# Minibinder design review: phosphoenolpyruvate guanylyltransferase

Target, phosphoenolpyruvate guanylyltransferase from Gordonia: MDHSAVDMSVDLSAATGSPAAGGATVAAVLAVKSLQRAKSRLVATLSAATGHDEPTTRGSLVLAMFLDTVEALRGAGVSRVVVVSPDDEVLDAARRAGTHGLPEVDSPTTGSGLNSAFGHGARWARETWPDSTRLVFVQADLPAATSDSLRAVLREAPAHRLSFLTDRDGTGTVLLHGNLLPDETGALDDAPRFGPGSAAAHRAAGAVELDPAHTRWIDLRTDVDTATDLVAARALGIGPHTAEALRRL

Starting binder: DEEYLKNFDYENTDFSDPSNADISVKLSEALDKASKGGSPDAEEYRRLYLLVLRRHLFGISSPADLRRR

In silico complex, binder last:
Amino acid sequence: MDHSAVDMSVDLSAATGSPAAGGATVAAVLAVKSLQRAKSRLVATLSAATGHDEPTTRGSLVLAMFLDTVEALRGAGVSRVVVVSPDDEVLDAARRAGTHGLPEVDSPTTGSGLNSAFGHGARWARETWPDSTRLVFVQADLPAATSDSLRAVLREAPAHRLSFLTDRDGTGTVLLHGNLLPDETGALDDAPRFGPGSAAAHRAAGAVELDPAHTRWIDLRTDVDTATDLVAARALGIGPHTAEALRRL
Amino acid sequence: DEEYLKNFDYENTDFSDPSNADISVKLSEALDKASKGGSPDAEEYRRLYLLVLRRHLFGISSPADLRRR
């Protein structure tokens, strides 16, 4: 390997060995892009429905969903949370919520985007909490997520080196969990494959799908991108930040 | 779904009936299809979609409710 040409295989060897013992303190990594560009279709639809065209409404709802997601994680006992964002309002909110805000850094070699932000957070978490050999990467738009469901997922996930939970339609990913040996945790920097078709991408990377029958944790699976997603989330029960943001619309 | 939506009567719909649980999804999809096809139905689907959203997200079932916000 020290003299090899580029290896055509992805370095997935960390996903094929034995998982670490299940006692490590978990750290969570979230990524939140700019509030001014986030969920623009959702916000436009809500503005049309209420007759209110307010830029602060746009940022407030996205931020509210993020805060409810973070509070559900913390209520599940996840005390080590880092939030990667280019947006100072997100970073300030993360810090006020008792989590770490990590400014997103542009890099020509790593690029930019959601998965690059997750990788940056994973590197930072490994340096900051070297005993957290368990990492959980979580979508920031889960306003219906409950601490009970997250606690259940975090109890089951460590049985696998790499595991994930799909969204409602089964094609995306809301959560990816790694439980690797201490000398293998660098592989988590490149494990996130979030985005369209991410369930297939994570499966191809060797991650085990949690609850493949899709009968559990509908709250966690209900990520919100569109107004119809928000209707579904509200029917399940949304957190107080999102509920307050909707009330003010 | 087109047949369901052509007969959809917002004023008399029981929104607690499970058969209507996905009406916002059906309207969103019909609106997208009608808009891409230039169909005159697009305007009506948009109107109904916004009414359903007002109800489900904001508790708004009348113009007075909307003004209250």
């Amino acid at each position: 390997m020290d003299h090899s040409a580029v290896d055509m295989s992805v370095d997935l060897s960390a996903a094929t060995g034995s998982p670490a013992a299940g006692g490590a303190t978990v750290a969570a990594v979230l990524a939140v892009k700019s509030l001014q560009r986030a969920k623009s279709r959702l916000v436009a639809t809500l503005s049309a429905a209420t007759g209110h065209d307010e830029p602060t409404t746009r940022g407030s709802l996205v931020l509210a969903m993020f805060l409810d997601t973070v509070e559900a994680l913390r209520g599940a006992g996840v005390s080590r949370v880092v939030v990667v964002s280019p947006d100072d309002e997100v970073l300030d909110a993360a810090r006020r919520a008792g989590t770490h805000g990590l400014p997103e850094v542009d890099s020509p070699t790593t690029g930019s985007g959601l998965n690059s932000a997750f990788g940056h957070g994973a590197r930072w978490a490994r340096e900051t909490w070297p005993d957290s050999t368990r990492l959980v990467f979580v979508q920031a738009d889960l306003p219906a997520a409950t601490s009970d469901s997250l606690r259940a997922v975090l109890r089951e996930a460590p049985a696998h080196r790499l595991s994930f939970l799909t969204d409602r339609d089964g094609t995306g990913t809301v959560l990816l969990h790694g439980n690797l040996l201490p000398d293998e945790t660098g592989a988590l920097d490149d494990a996130p494959r979030f985005g369209p078709g991410s369930a297939a991408a994570h499966r191809a990377a060797g991650a085990v799908e949690l609850d493949p029958a899709h009968t559990r944790w509908i709250d966690l699976r209900t990520d919100v991108d569109t107004a119809t997603d928000l209707v579904a989330a509200r029917a399940l029960g949304i957190g107080p930040h999102t509920a307050e943001a909707l009330r003010r619309l | 779904d087109e047949e369901y939506l052509k007969n959809f009567d917002y004023e008399n719909t029981d929104f607690s009936d499970p058969s209507n649980a996905d009406i916002s999804v059906k309207l969103s999809e019909a609106l997208d299809k009608a808009s891409k096809g230039g169909s005159p139905d697009a305007e009506e689907y948009r109107r109904l979609y916004l009414l359903v959203l007002r109800r489900h997200l904001f508790g708004i079932s009348s113009p007075a409710d909307l003004r209250r916000r």

All structures and outcomes here are computed predictions, with no binding measured.

## 1. D41K/L53V/H56F

Modeling suggests that with D41K/L53V/H56F the binder gains affinity, and this mutant becomes the current lead. On binder helix 3, the smaller Val53 still meets target Ala227, Phe56 offers target Val231 a less polar ring, and Lys41 makes no lasting contact. Binder Tyr49 switches from packing against target Thr228 to hydrogen bonding with it. No single edit can be credited.

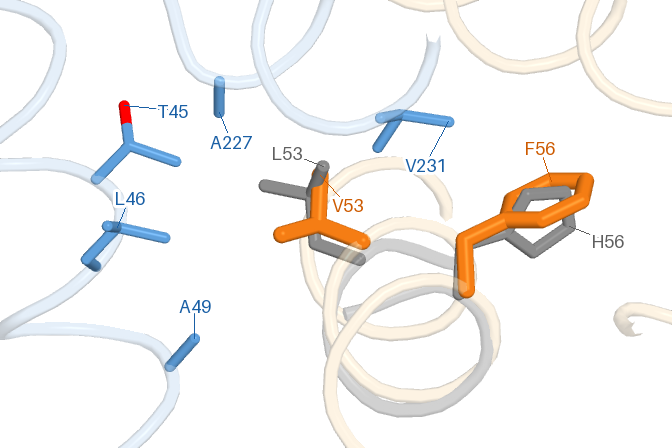
L53V and H56F near target Ala227 and Val231, with old side chains gray, new ones orange and target residues blue. Dashes in these pictures mark polar contacts in a single prediction; the text counts only contacts that most of the models share.

## 2. A21W/V25L/F58S

A21W/V25L/F58S greatly destabilizes the predicted complex, leaving no reliable pose. Helix 2 gains bulk where it faced target Val231 and Thr228, while serine replaces the ring that lay against target Thr50, Leu246 and Leu249. Crowding and lost nonpolar contact are both plausible causes.

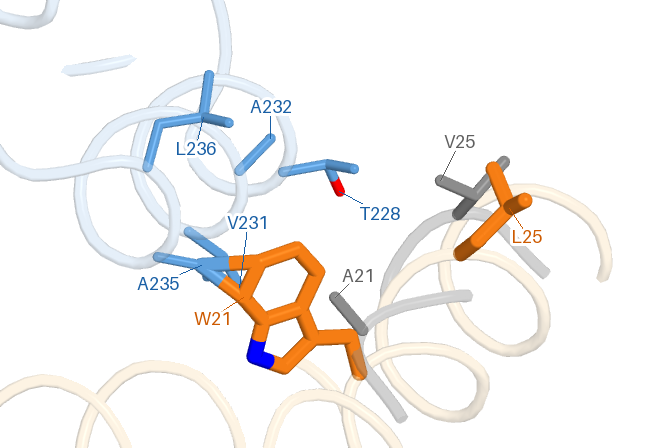
A21W and V25L beside target Thr228, Val231 and Ala235.

## 3. V25T/F56Y/L57I

With V25T/F56Y/L57I, binding is expected to fall far below the current lead. The more polar Thr25 only grazes target Thr228, which valine packed against. Binder Tyr56 keeps target Val231, and Ile57 still reaches target Leu230 and Val231. These modest changes do not explain so large a drop.

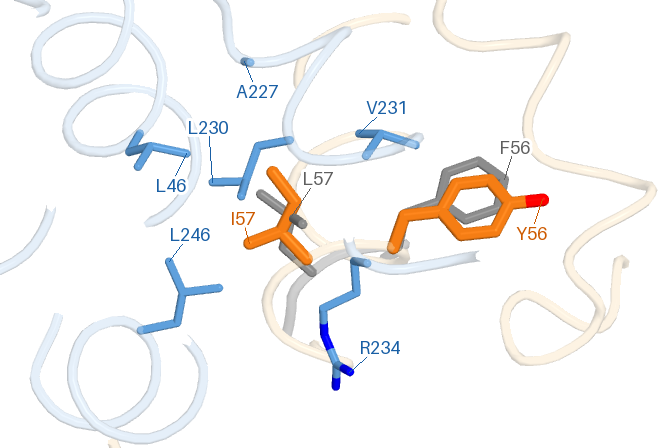
L57I and F56Y among target Leu230, Val231, Arg234 and Leu246.

## 4. R46K/V53T/F56L

Consider R46K/V53T/F56L: predicted affinity is lower than the current lead's. Binder position 46 gives up a faint touch on target Ala48, while Leu56 retains target Val231. Binder Thr53 merely brushes target Ala227 and its surroundings, suggesting that a hydroxyl suits this largely nonpolar spot less well than valine's methyl.

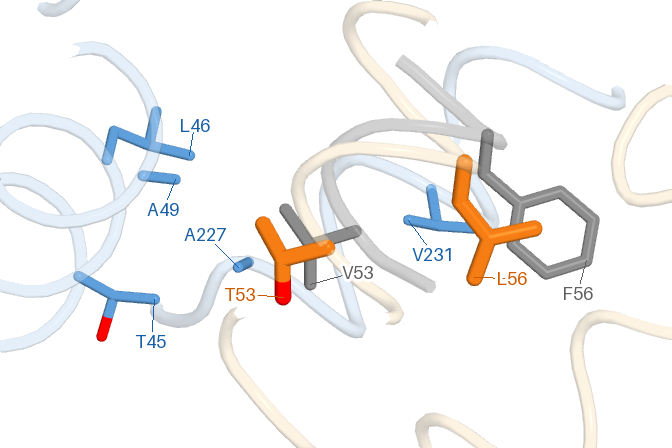
V53T and F56L near target Thr45, Leu46, Ala227 and Val231.

## 5. S24I/Y49H/F58M

Modeling suggests that S24I/Y49H/F58M costs the binder much of its affinity. The pose moves, and binder Ile24 packs against target Thr228 and Val231. However, the shorter His49 loses tyrosine's hydrogen bonds to target Thr228, and flexible Met58 leaves the target's Thr50/Leu246/Leu249 patch. Those losses probably outweigh the added packing.

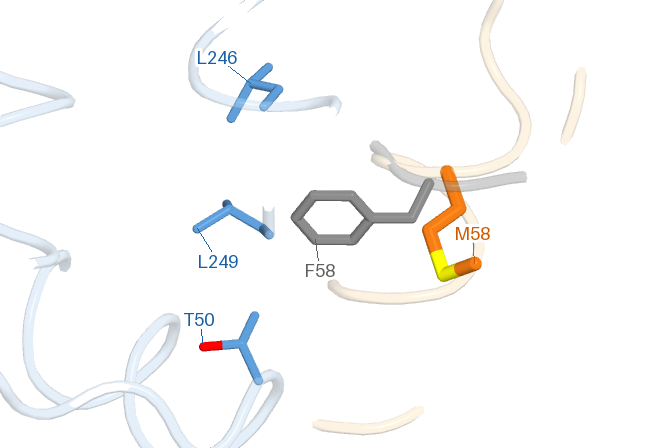
F58M with target Thr50, Leu246 and Leu249.

## 6. R46Y/L57F/F58L

R46Y/L57F/F58L severely destabilizes the modeled complex, and no dependable pose emerges. Binder Arg46 was peripheral, but Leu57 sat against target Leu230, Val231 and Arg234, next to the well-packed Phe58. The swap keeps both positions hydrophobic, so shape may matter as much as greasiness.

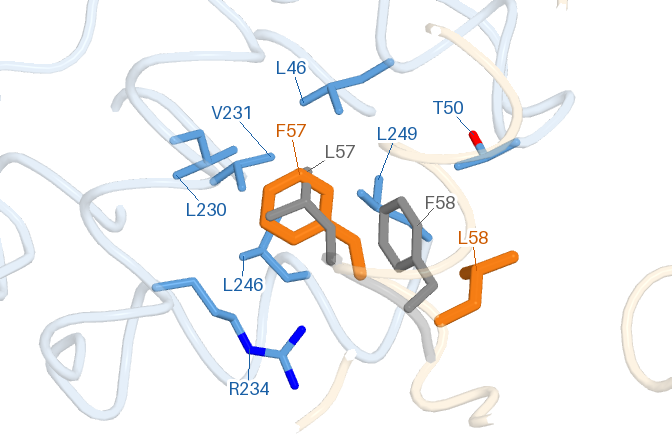
L57F and F58L with target Leu230, Val231, Leu246 and Leu249.

## 7. R54K/F56W/F58W

For R54K/F56W/F58W, binding is expected to decrease relative to the current lead. Binder Lys54 lacks arginine's hydrogen bond to the target's Ala49 backbone. Binder Trp56 spreads over target Leu230, Val231, Arg234 and Leu246, while Leu57 loses its packing and Trp58 finds no stable partner. The larger ring at 56 seems to displace a neighbor.

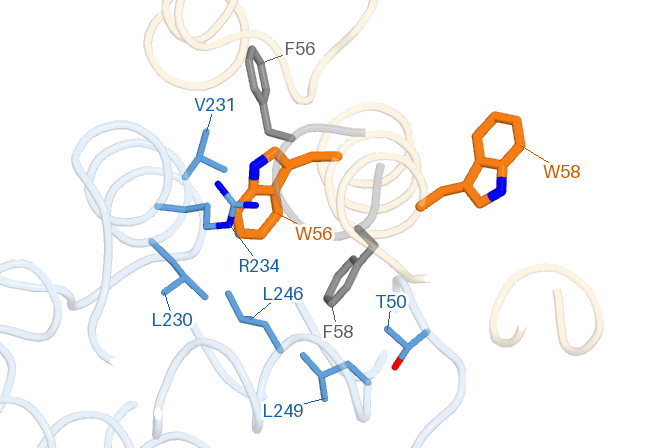
F56W and F58W around target Leu230, Val231, Arg234 and Leu246.

## 8. Y49W/R54K/L57A

Take Y49W/R54K/L57A: predicted affinity is sharply lowered, and the binder cannot be placed reliably. The edits remove the hydroxyl group that likely bonded to target Thr228, the arginine that bonded to target Ala49, and most of the side chain covering target Leu230 and Val231. Any could contribute.

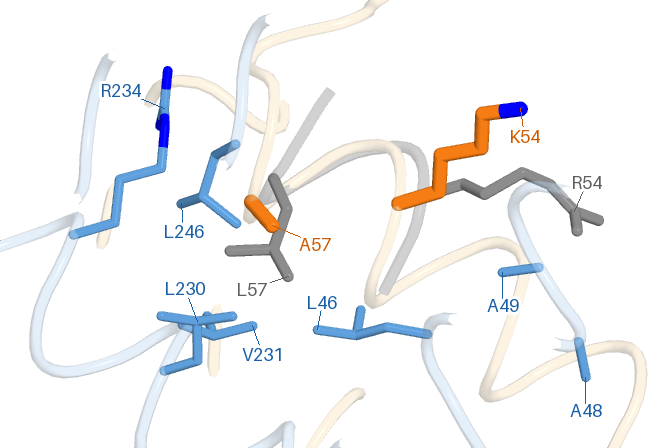
L57A and R54K with target Ala49, Leu230, Val231 and Arg234.

## 9. Y49L/L50F/L57N

Modeling indicates a large loss of affinity with Y49L/L50F/L57N, again without a trustworthy pose. Leucine at binder position 49 has no side-chain group to bond with target Thr228, and Phe50 adds bulk where leucine met target Ala48 and Ala49. Binder Asn57 brings a polar amide to a hydrophobic site, probably a poor match.

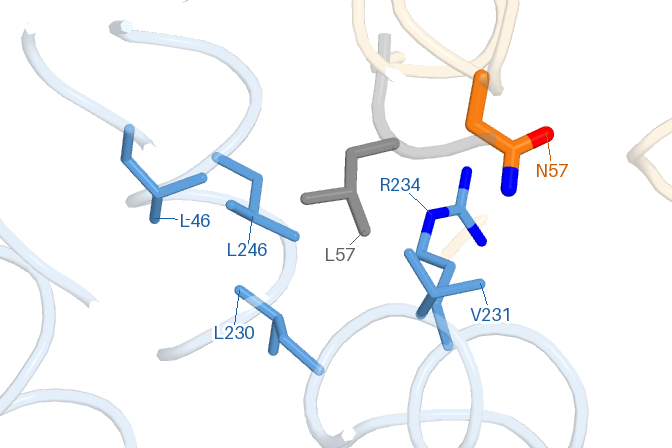
L57N, overlaid on the current lead's pose, with target Leu230, Val231 and Arg234.

## 10. V53L/F56Y/L66V

V53L/F56Y/L66V strongly destabilizes the predicted complex. The pose shifts, yet binder Leu53 keeps target Ala227, and Tyr56 keeps target Val231 while adding a hydrogen bond from its backbone to target Arg234. Position 66, on binder helix 4, stays out of steady contact. The contacts leave this loss unexplained.

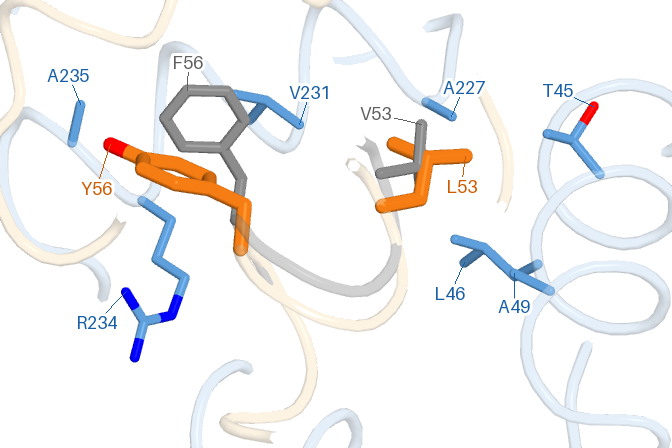
V53L and F56Y near target Ala227, Val231 and Arg234.

## 11. L50W/F58Y

With L50W/F58Y, binding is expected to drop steeply, and the model settles on no convincing pose. Tryptophan may be too large where binder Leu50 rested on target Ala48 and Ala49. Binder Tyr58 also introduces a hydroxyl beside target Leu246 and Leu249; this mutant cannot separate the effects.

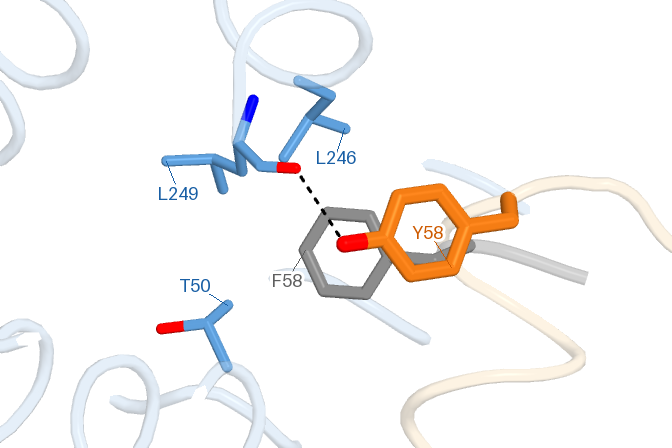
F58Y with target Thr50, Leu246 and Leu249.

## 12. S24A/F56H

Consider S24A/F56H: predicted affinity roughly matches the current lead, which stays. Like serine, binder Ala24 only skims target Thr228 and Val231. Binder His56 still packs against target Val231, and its backbone bonds to target Arg234. Either ring appears acceptable, so H56F may not have driven the first gain.

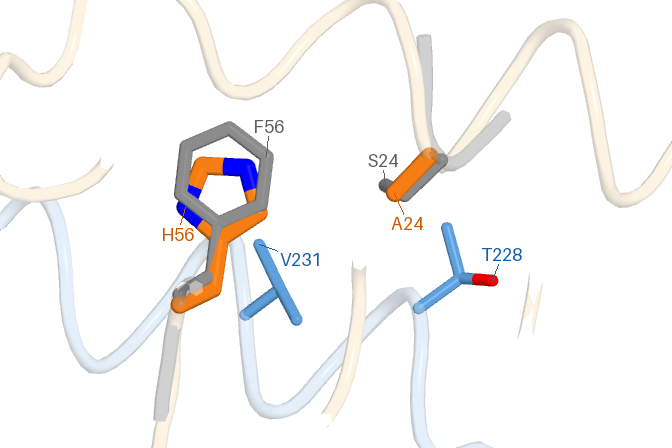
F56H and S24A beside target Thr228 and Val231.

## 13. A21L/P63I

Modeling suggests that A21L/P63I increases affinity, making this mutant the current lead. Alanine hardly reached target Val231, whereas binder Leu21 packs against both it and target Ala235, although binder Pro18 and Val25 lose their contacts. Better nonpolar coverage is a likely explanation. Binder Ile63 has no lasting target contact, but could help indirectly.

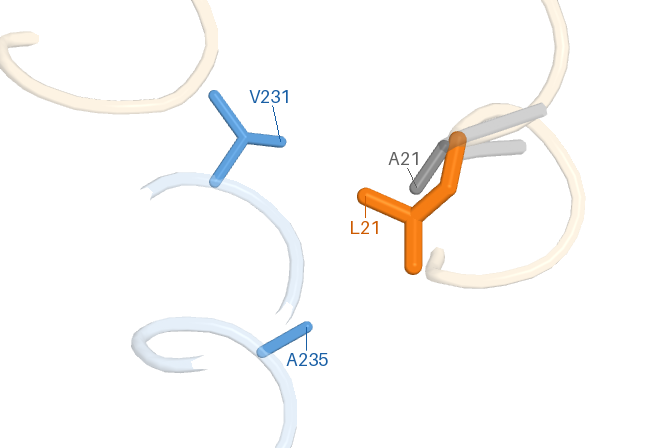
A21L against target Val231 and Ala235.

## 14. F58Y/L66I

F58Y/L66I leaves the predicted stability of the complex essentially unchanged and is not carried forward. In a shifted pose, binder Tyr58 keeps target Thr50 and Leu246, trading Leu249 packing for a hydrogen bond to the Leu246 backbone. Binder Ile66 has no steady contact. Tyrosine's tolerance here points to L50W in mutant 11, though the backgrounds differ.

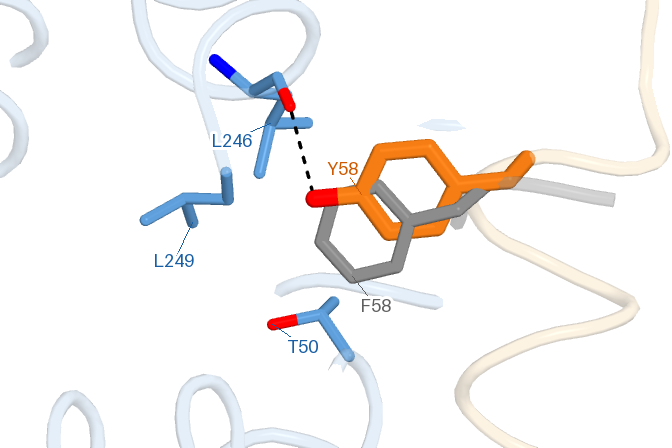
F58Y beside target Thr50, Leu246 and Leu249.

## 15. S19K/S24V/E29K

With S19K/S24V/E29K, binding is expected to increase, and this mutant becomes the current lead. On helix 2, Val24 packs against target Thr228, which serine only grazed. Neither new lysine holds a target contact, but binder Asp32 gains a salt bridge with target Arg41. These gains may outweigh the packing lost by binder Leu21 on target Val231 and binder Arg54 on target Ala49.

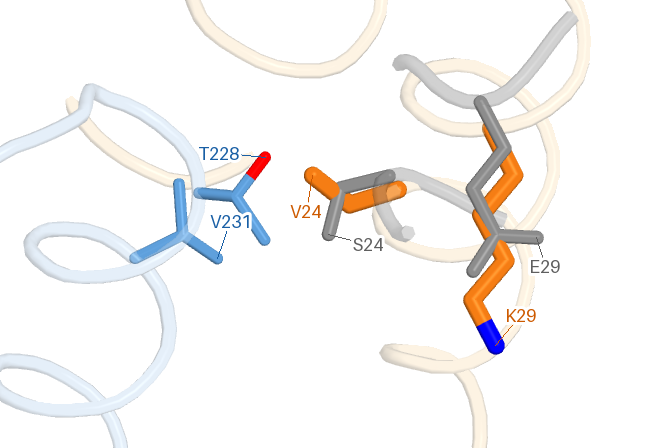
S24V and E29K with target Thr228 and Val231.

## 16. V24I/R54L/F56Y

Take V24I/R54L/F56Y: predicted affinity falls far below the current lead's. Binder Ile24 adds target Val231, Leu54 packs against target Ala49, and Tyr56 extends to target Arg234 and Ala235 with new hydrogen bonds. Meanwhile, the salt bridge disappears, as does packing of binder Tyr49 on target Thr45 and binder Leu50 on target Ala48. Gains on one side may unseat the other.

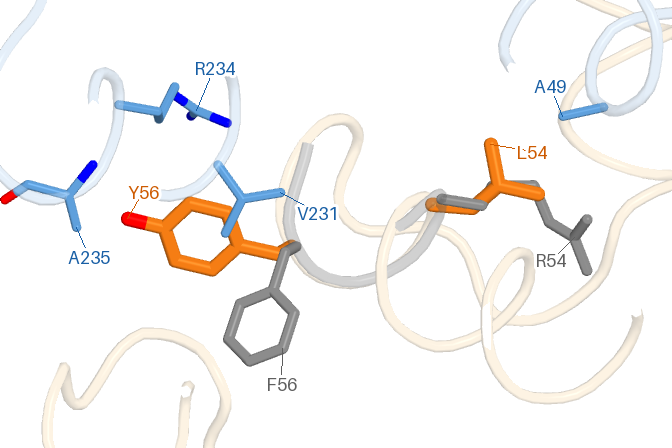
F56Y and R54L with target Ala49, Val231, Arg234 and Ala235.

## Final design

The best design is mutant 15, which carries S19K/A21L/S24V/E29K/D41K/L53V/H56F/P63I. It is predicted to bind far better than the starting binder, with a confidently modeled interface.

Final binder: DEEYLKNFDYENTDFSDPKNLDIVVKLSKALDKASKGGSPKAEEYRRLYLLVVRRFLFGISSIADLRRR

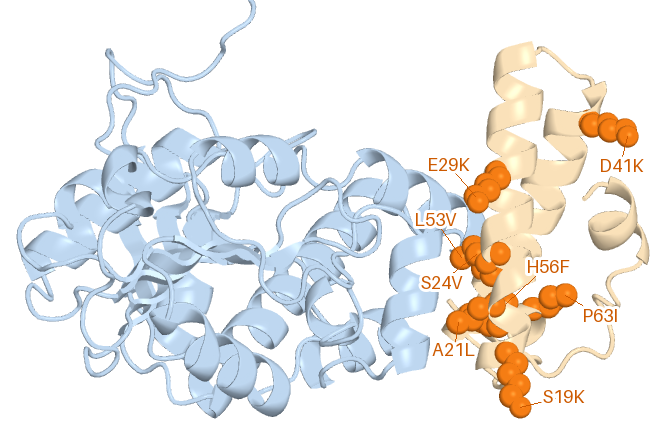
The final complex, with the target pale blue, the binder pale orange and side chains changed from the start as orange spheres.

## What the target wants

The predictions favor a closely fitted, mostly hydrophobic face on binder helix 3. Leu57 covers target Leu230, Val231 and Arg234, and Tyr49 hydrogen bonds to target Thr228; every mutant replacing either fares far worse. Position 58 suits phenylalanine, or possibly tyrosine, against target Thr50 and Leu246. Around these, the model favors Leu50 on target Thr45 and Ala48, compact Val53 on target Ala227, and phenylalanine or histidine at 56 on target Val231.

On helix 2, moderate nonpolar side chains are favored, with Leu21 on target Ala235 and Val24 on target Thr228, along with acidic Asp32 opposite target Arg41.

The predictions argue against tryptophan at the binder's interface, aromatics at 50, isoleucine at 24, replacing Arg54, and tyrosine at 56 despite its extra hydrogen bonds. Each was tried only alongside other edits, so these cautions remain inferences.